User: The target is the molecular chaperone DnaK from Psychromonas: MQAITAEQQQLLQQGLLAEFALLKEKVKTRLSISSKKNLNDLVEQIDSMSADTLISNLVHSESHSLNLYKLKIQSIDAALQGMELGLYGLCSDCEEDLDVDELFKNPTMQRCPECEIKYQKQKVKGFKL

The starting design is a 63-residue minibinder: SEKRRRREFERFYQEALEILDGFPEEQLKFRKAFRAMAAAGEFSVDALSRALQARLDEIRRAQ

Backbone model:
Amino acid sequence: MQAITAEQQQLLQQGLLAEFALLKEKVKTRLSISSKKNLNDLVEQIDSMSADTLISNLVHSESHSLNLYKLKIQSIDAALQGMELGLYGLCSDCEEDLDVDELFKNPTMQRCPECEIKYQKQKVKGFKL
Amino acid sequence: SEKRRRREFERFYQEALEILDGFPEEQLKFRKAFRAMAAAGEFSVDALSRALQARLDEIRRAQ
Repeated sequence: MQAITAEQQQLLQQGLLAEFALLKEKVKTRLSISSKKNLNDLVEQIDSMSADTLISNLVHSESHSLNLYKLKIQSIDAALQGMELGLYGLCSDCEEDLDVDELFKNPTMQRCPECEIKYQKQKVKGFKL
Repeated sequence: SEKRRRREFERFYQEALEILDGFPEEQLKFRKAFRAMAAAGEFSVDALSRALQARLDEIRRAQ
């Protein structure tokens, strides 16, 4: 119910950056066993890539695991962007404070539970329409 | 308010990224434009919309 503190946001940021580093290692491992030469060429450059550049290089991946890693990197990037904009820790739809305990469980959470339900209902209606 | 303006700016950005999914070179250019606007404190949906249109125009020219 209370807004996150600057110290809490810093801890969450550190965790997101650590997770990004781990995802880079997972991407390198997956690319190293790929038979596609163009994907193998990325391995040498990954450590120096920003999230933007890495996401760009993974957009056309046919690998299920690489696509999952890309989605996780996208979520991390969005969370870090929210921190830069002063929006982190607020529901993207209603702007109420997100639960601090839930944020520590899921640092890329974008919506409070109520708005998440509405979002999922809107996706289902749009899909069926 | 300033917070609502930043939220609308960020929301438009995320939607535009979905539109540019599948066009990695143009999406990267768009991400860089967004970061430059945010760093300058320019939270304008109109400016982002023009940046998105420029990326879409380039995609059409490359077809």

Where do they meet?

Reply: The binder's first helix lies against target L85, L87 and S92. Its second helix faces a stretch from target D52 to V59, along with D77 and Q81. The site thus offers both a hydrophobic patch and an acidic one. All structures and outcomes here are computed predictions, not assay measurements.

User: Up, down or flat: how does R to T at position 7 affect binding?

Reply: Down, by prediction. Binder R7, in the first helix, hydrogen-bonds to the backbone of target L87 and rests against L87 and S92. Threonine is probably too short to do this, and the mutant has no reliable pose.

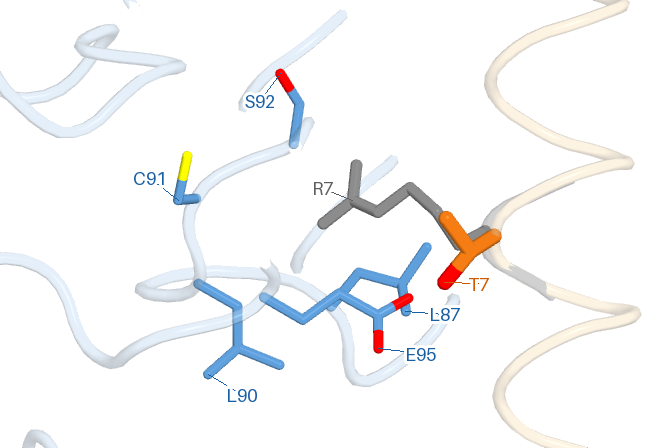
R to T at position 7, overlaid on the earlier pose, with the old side chain gray, the new orange, and target L87, S92 and neighbours blue. In every panel, a dashed line is a polar contact in that particular model; the discussion ignores those that don't recur across predictions.

User: Any binding benefit from R to K at position 6?

Reply: No predicted benefit, no harm. Binder R6 hydrogen-bonds to target L85's backbone and leans on L87, whereas lysine only grazes both. Binder R31 also loses its salt bridge to target D52. These losses don't explain the even result. The starting design remains the current lead.

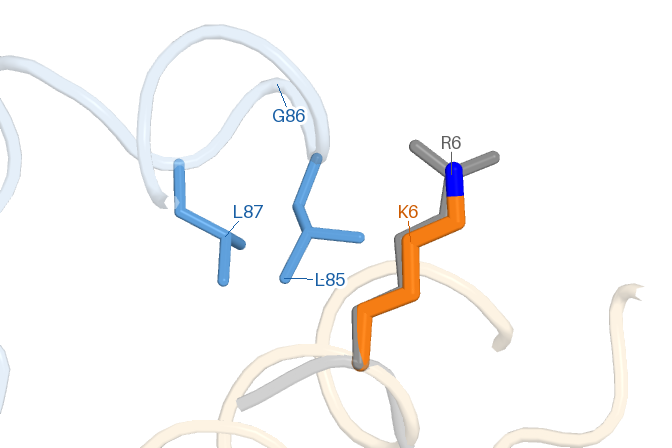
R to K at position 6, beside target L85, G86 and L87.

User: Does Q to R at position 14 reduce affinity?

Reply: Yes, predicted affinity decreases. Binder Q14, in the first helix, hardly reaches target A78. A larger, charged side chain may fit poorly, but the mutant's placement is too uncertain to tell.

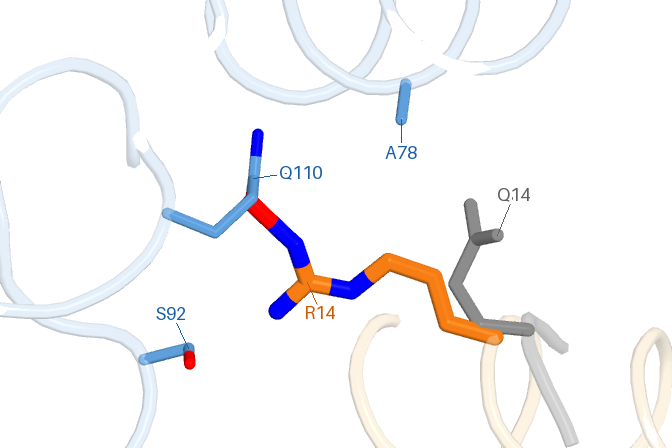
Q to R at position 14, near target A78, S92 and Q110.

User: Which direction does affinity move with R to V at position 7?

Reply: Downward in the predictions, with no dependable pose. Like threonine, valine is short and branches near the backbone, so it probably cannot replace arginine's contacts with target L87 and S92.

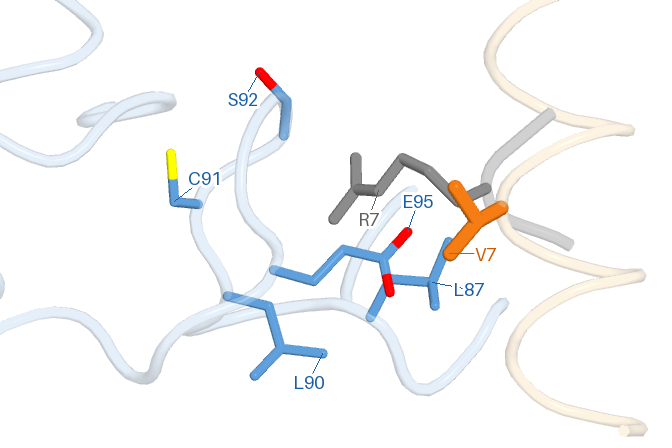
R to V at position 7, near target L87 and S92.

User: Is binding up, down or flat with L to N at position 28?

Reply: Down, as modelled. Binder L28, in the second helix, sits against target D52 and S56. The mutant cannot be placed reliably, but leucine's bulk may matter even beside polar residues.

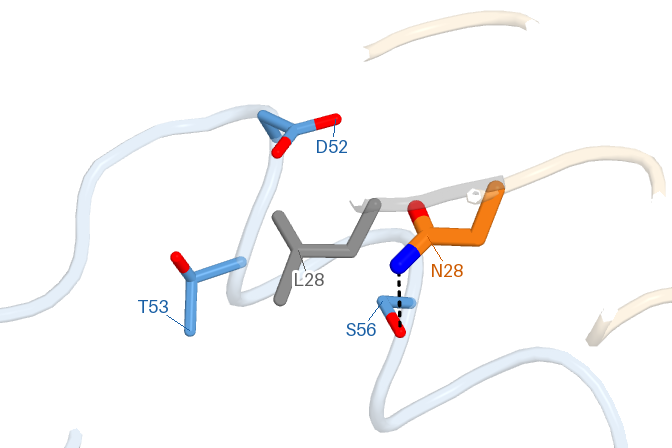
L to N at position 28, with target D52, T53 and S56.

User: Any benefit from E to Y at position 10?

Reply: None. It's a predicted liability. Binder E10, in the first helix, lies against target L85 and L87. A ring might seem suited to those leucines, and without a trustworthy pose the drop goes unexplained.

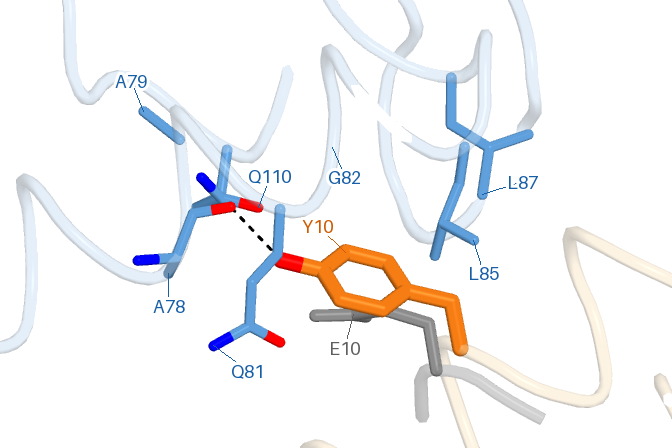
E to Y at position 10, facing target G82, L85 and L87.

User: Does R to N at position 31 reduce affinity?

Reply: Yes, computed affinity falls sharply. Binder R31, in the second helix, forms salt bridges with target D52 and D77 and contacts I55. The mutant's pose is uncertain, but asparagine lacks the charge and length for those bridges.

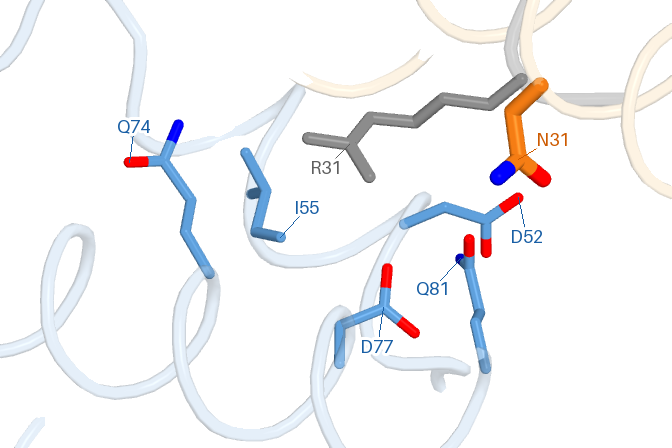
R to N at position 31, near target D52, I55 and D77.

User: Which way does affinity move with R to M at position 7?

Reply: Upward, by a large predicted margin. Methionine gives up the hydrogen bond to target L87's backbone and nestles against L87, L90 and E95. Binder E18 also gains a hydrogen bond to target Y119. A long, flexible, nonpolar chain plausibly covers the leucines better than arginine, threonine or valine. This mutant becomes the current lead.

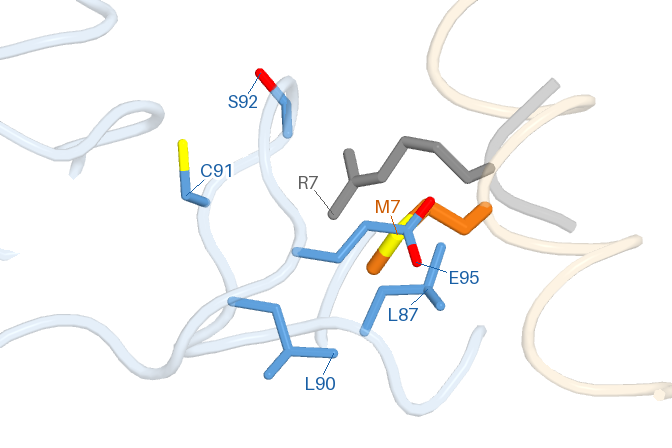
R to M at position 7, with target L87, L90 and E95.

User: Up, down or flat for R to V at position 35?

Reply: Far down, by prediction. In the current lead, second-helix R35 makes salt bridges to target D52 and D77 and a hydrogen bond to Q81. Valine can form neither kind of bond, which may be why no clear pose emerges.

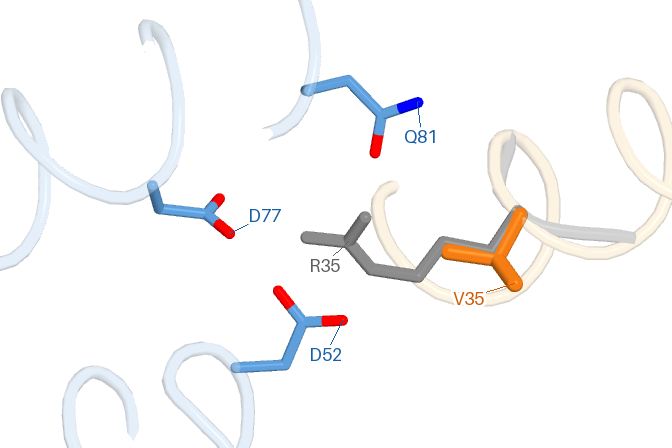
R to V at position 35, overlaid on the earlier pose beside target D52, D77 and Q81.

User: Any binding benefit from F to K at position 43?

Reply: None. It's a major predicted liability. Binder F43 reaches from a loop to target L85. The mutant's placement is unresolved, but charged lysine is presumably a poor partner for that leucine.

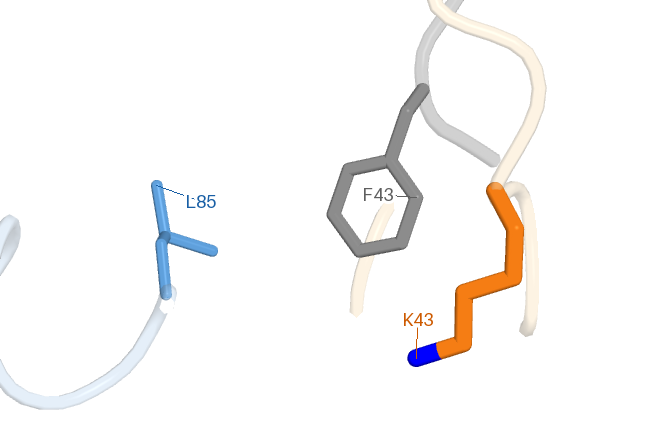
F to K at position 43, overlaid on the earlier pose beside target L85.

User: Does R to H at position 31 reduce affinity?

Reply: Yes, modelled affinity drops steeply, with no reliable pose. Histidine is shorter and mostly neutral, so it probably cannot sustain the salt bridges to target D52 and D77.

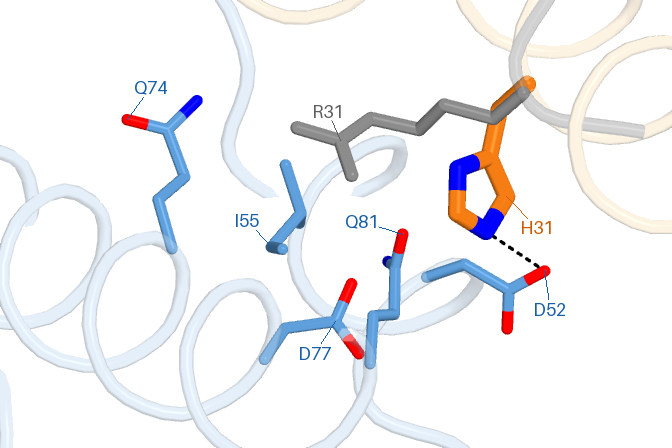
R to H at position 31, near target D52, I55 and D77.

User: Which direction does affinity take with Q to I at position 27?

Reply: Sharply downward, as computed. Binder Q27, in the second helix, only brushes target I55, and the mutant cannot be positioned with confidence. The contacts don't explain so large a loss.

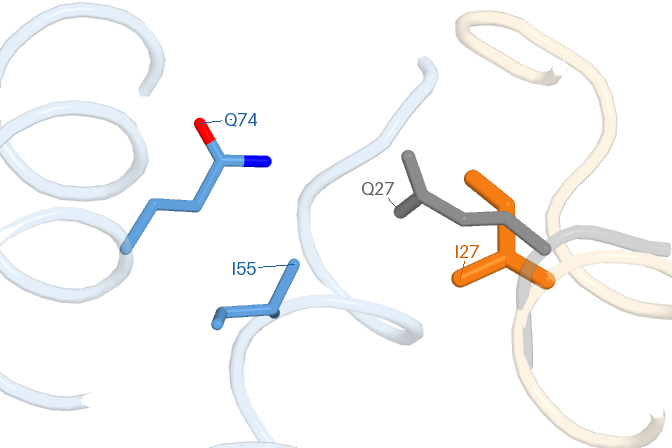
Q to I at position 27, with target I55 and Q74.

User: Up, down or flat for R to N at position 31, now alongside binder M7?

Reply: Far down again in the predictions, and the pose is uncertain. Methionine's packing apparently cannot compensate for removing the salt bridges to target D52 and D77.

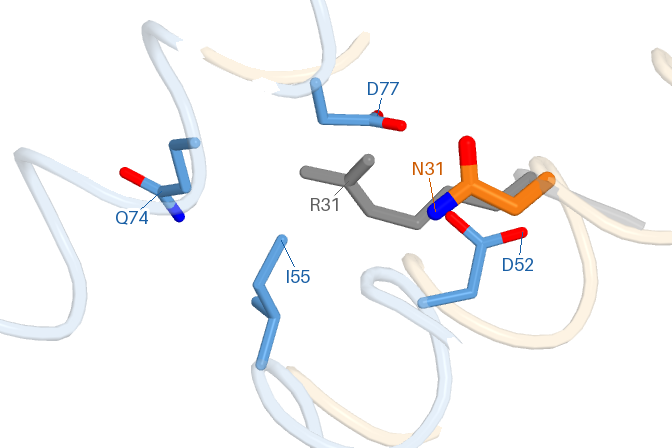
R to N at position 31, overlaid on the earlier pose near target D52 and D77.

User: Any benefit from K to T at position 3?

Reply: Yes, a predicted benefit. Binder K3, early in the first helix, skims target G86, L87 and L90, and threonine skims just the leucines. Such faint contacts don't account for the gain. The substitution joins M7 in the current lead.

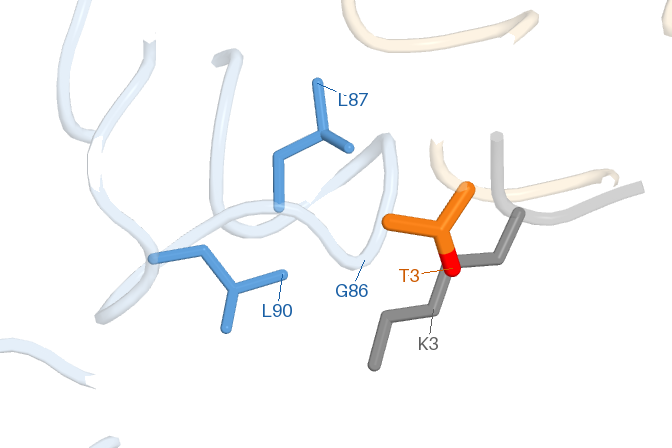
K to T at position 3, beside target G86, L87 and L90.

User: Does R to A at position 31 reduce affinity?

Reply: Yes, expected affinity decreases greatly. Alanine scarcely reaches target D52, losing the salt bridges and the I55 contact. Binder R4 also stops touching target E95. As with asparagine and histidine, the missing charge and reach are the likely cause.

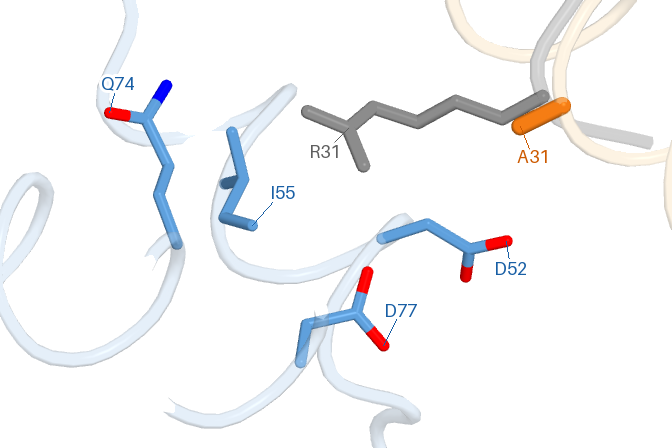
R to A at position 31, near target D52, I55 and D77.

User: Which way does affinity go with P to L at position 24?

Reply: Steeply downward, as modelled. In the current lead, P24 fits against target S56, V59 and H60, and its backbone hydrogen-bonds to S56. The mutant has no convincing pose. Proline's compact ring may shape this end of the second helix for a close fit.

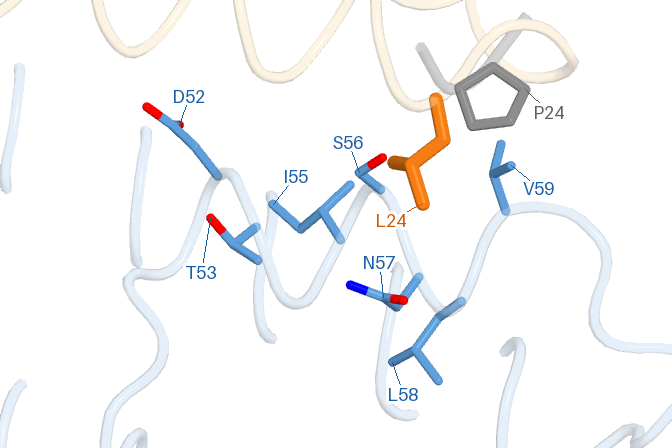
P to L at position 24, overlaid on the earlier pose near target S56 and V59.

User: Up, down or flat for R to K at position 6 in the current lead?

Reply: Down this time, by prediction. Lysine keeps contact with target L87 but loses the hydrogen bond to L85's backbone, while binder R35 loses its hydrogen bond to target Q81. The same substitution is neutral in the starting design, so its cost seems to depend on the surrounding sequence.

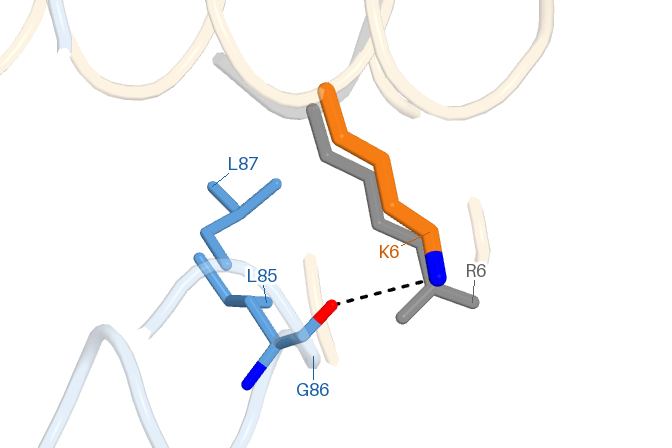
R to K at position 6, with target L85, G86 and L87.

User: Any binding benefit from E to F at position 10?

Reply: Yes, a computed benefit. Phenylalanine keeps the contacts with target L85 and L87 and adds A78, Q81 and G82, although binder F34 loses touch with target Q81. The ring appears to fill a largely nonpolar hollow. Tyrosine's earlier loss could reflect its hydroxyl or the absence of binder M7 and T3, and these mutants cannot separate the two. F10 enters the current lead.

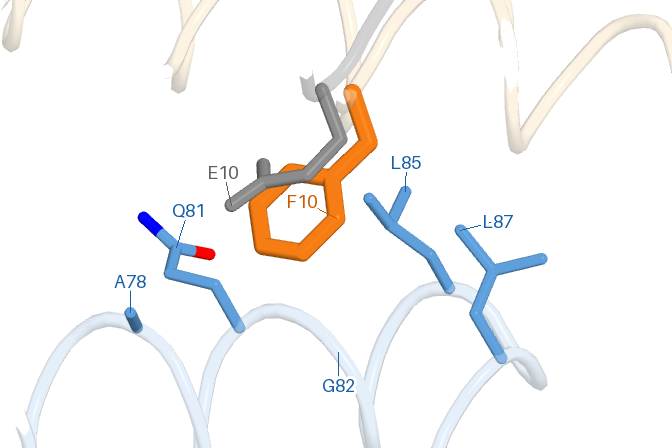
E to F at position 10, among target A78, Q81, G82, L85 and L87.

User: Does E to Q at position 18 reduce affinity?

Reply: No, predicted affinity seems steady. From the first helix, either side chain hydrogen-bonds to target Y119, suggesting that the charge is unnecessary. The current lead keeps E18.

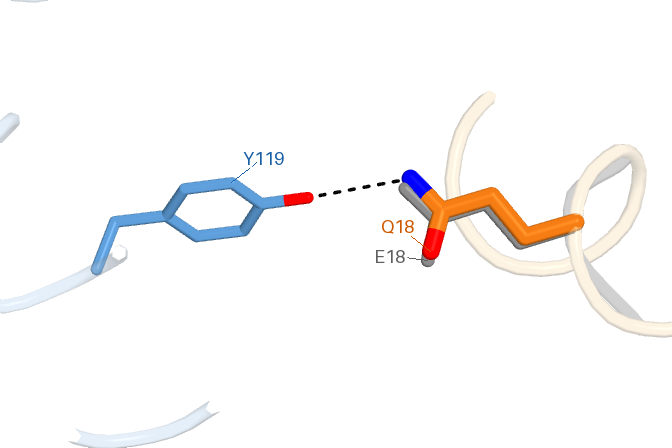
E to Q at position 18, beside target Y119.

User: Which design ranks best overall?

Reply: The one combining K to T at position 3, R to M at position 7 and E to F at position 10. It is predicted to bind far better than the start, with a confidently modelled interface.

Its sequence is: SETRRRMEFFRFYQEALEILDGFPEEQLKFRKAFRAMAAAGEFSVDALSRALQARLDEIRRAQ

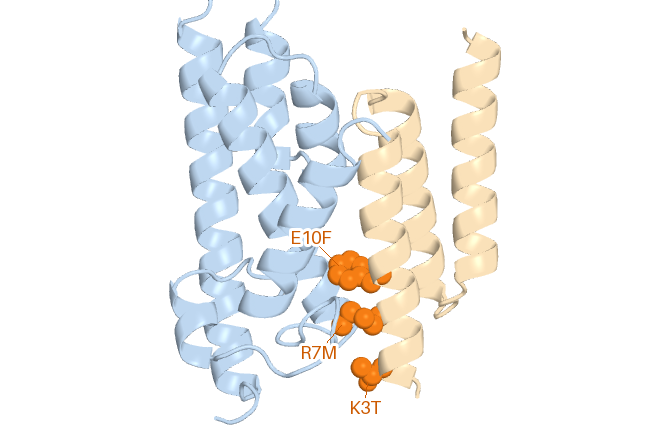
The final complex, with the target pale blue, the binder pale orange and the substituted side chains as orange spheres.

User: What does this target want from a binder?

Reply: The predictions favor nonpolar coverage of target L85, L87 and L90, supplied by a long, flexible methionine at binder position 7 and phenylalanines at 10 and 43. They also favor arginines at binder positions 31 and 35, whose length and charge suit target D52 and D77.

Around these, they support keeping binder P24 against target V59 and H60, binder L28 against target D52 and S56, and binder R6 bonded to target L85's backbone. Binder position 18 accepts glutamate or glutamine as a partner for target Y119. Binder T3, Q14 and Q27 are preferred over the alternatives tried, for unclear reasons.

The changes to avoid in the binder, by these predictions, are shorter, neutral residues at 31 or 35, short branched ones at 7, lysine at 6 or 43, leucine at 24 and asparagine at 28. Tyrosine should not be assumed to stand in for phenylalanine at 10.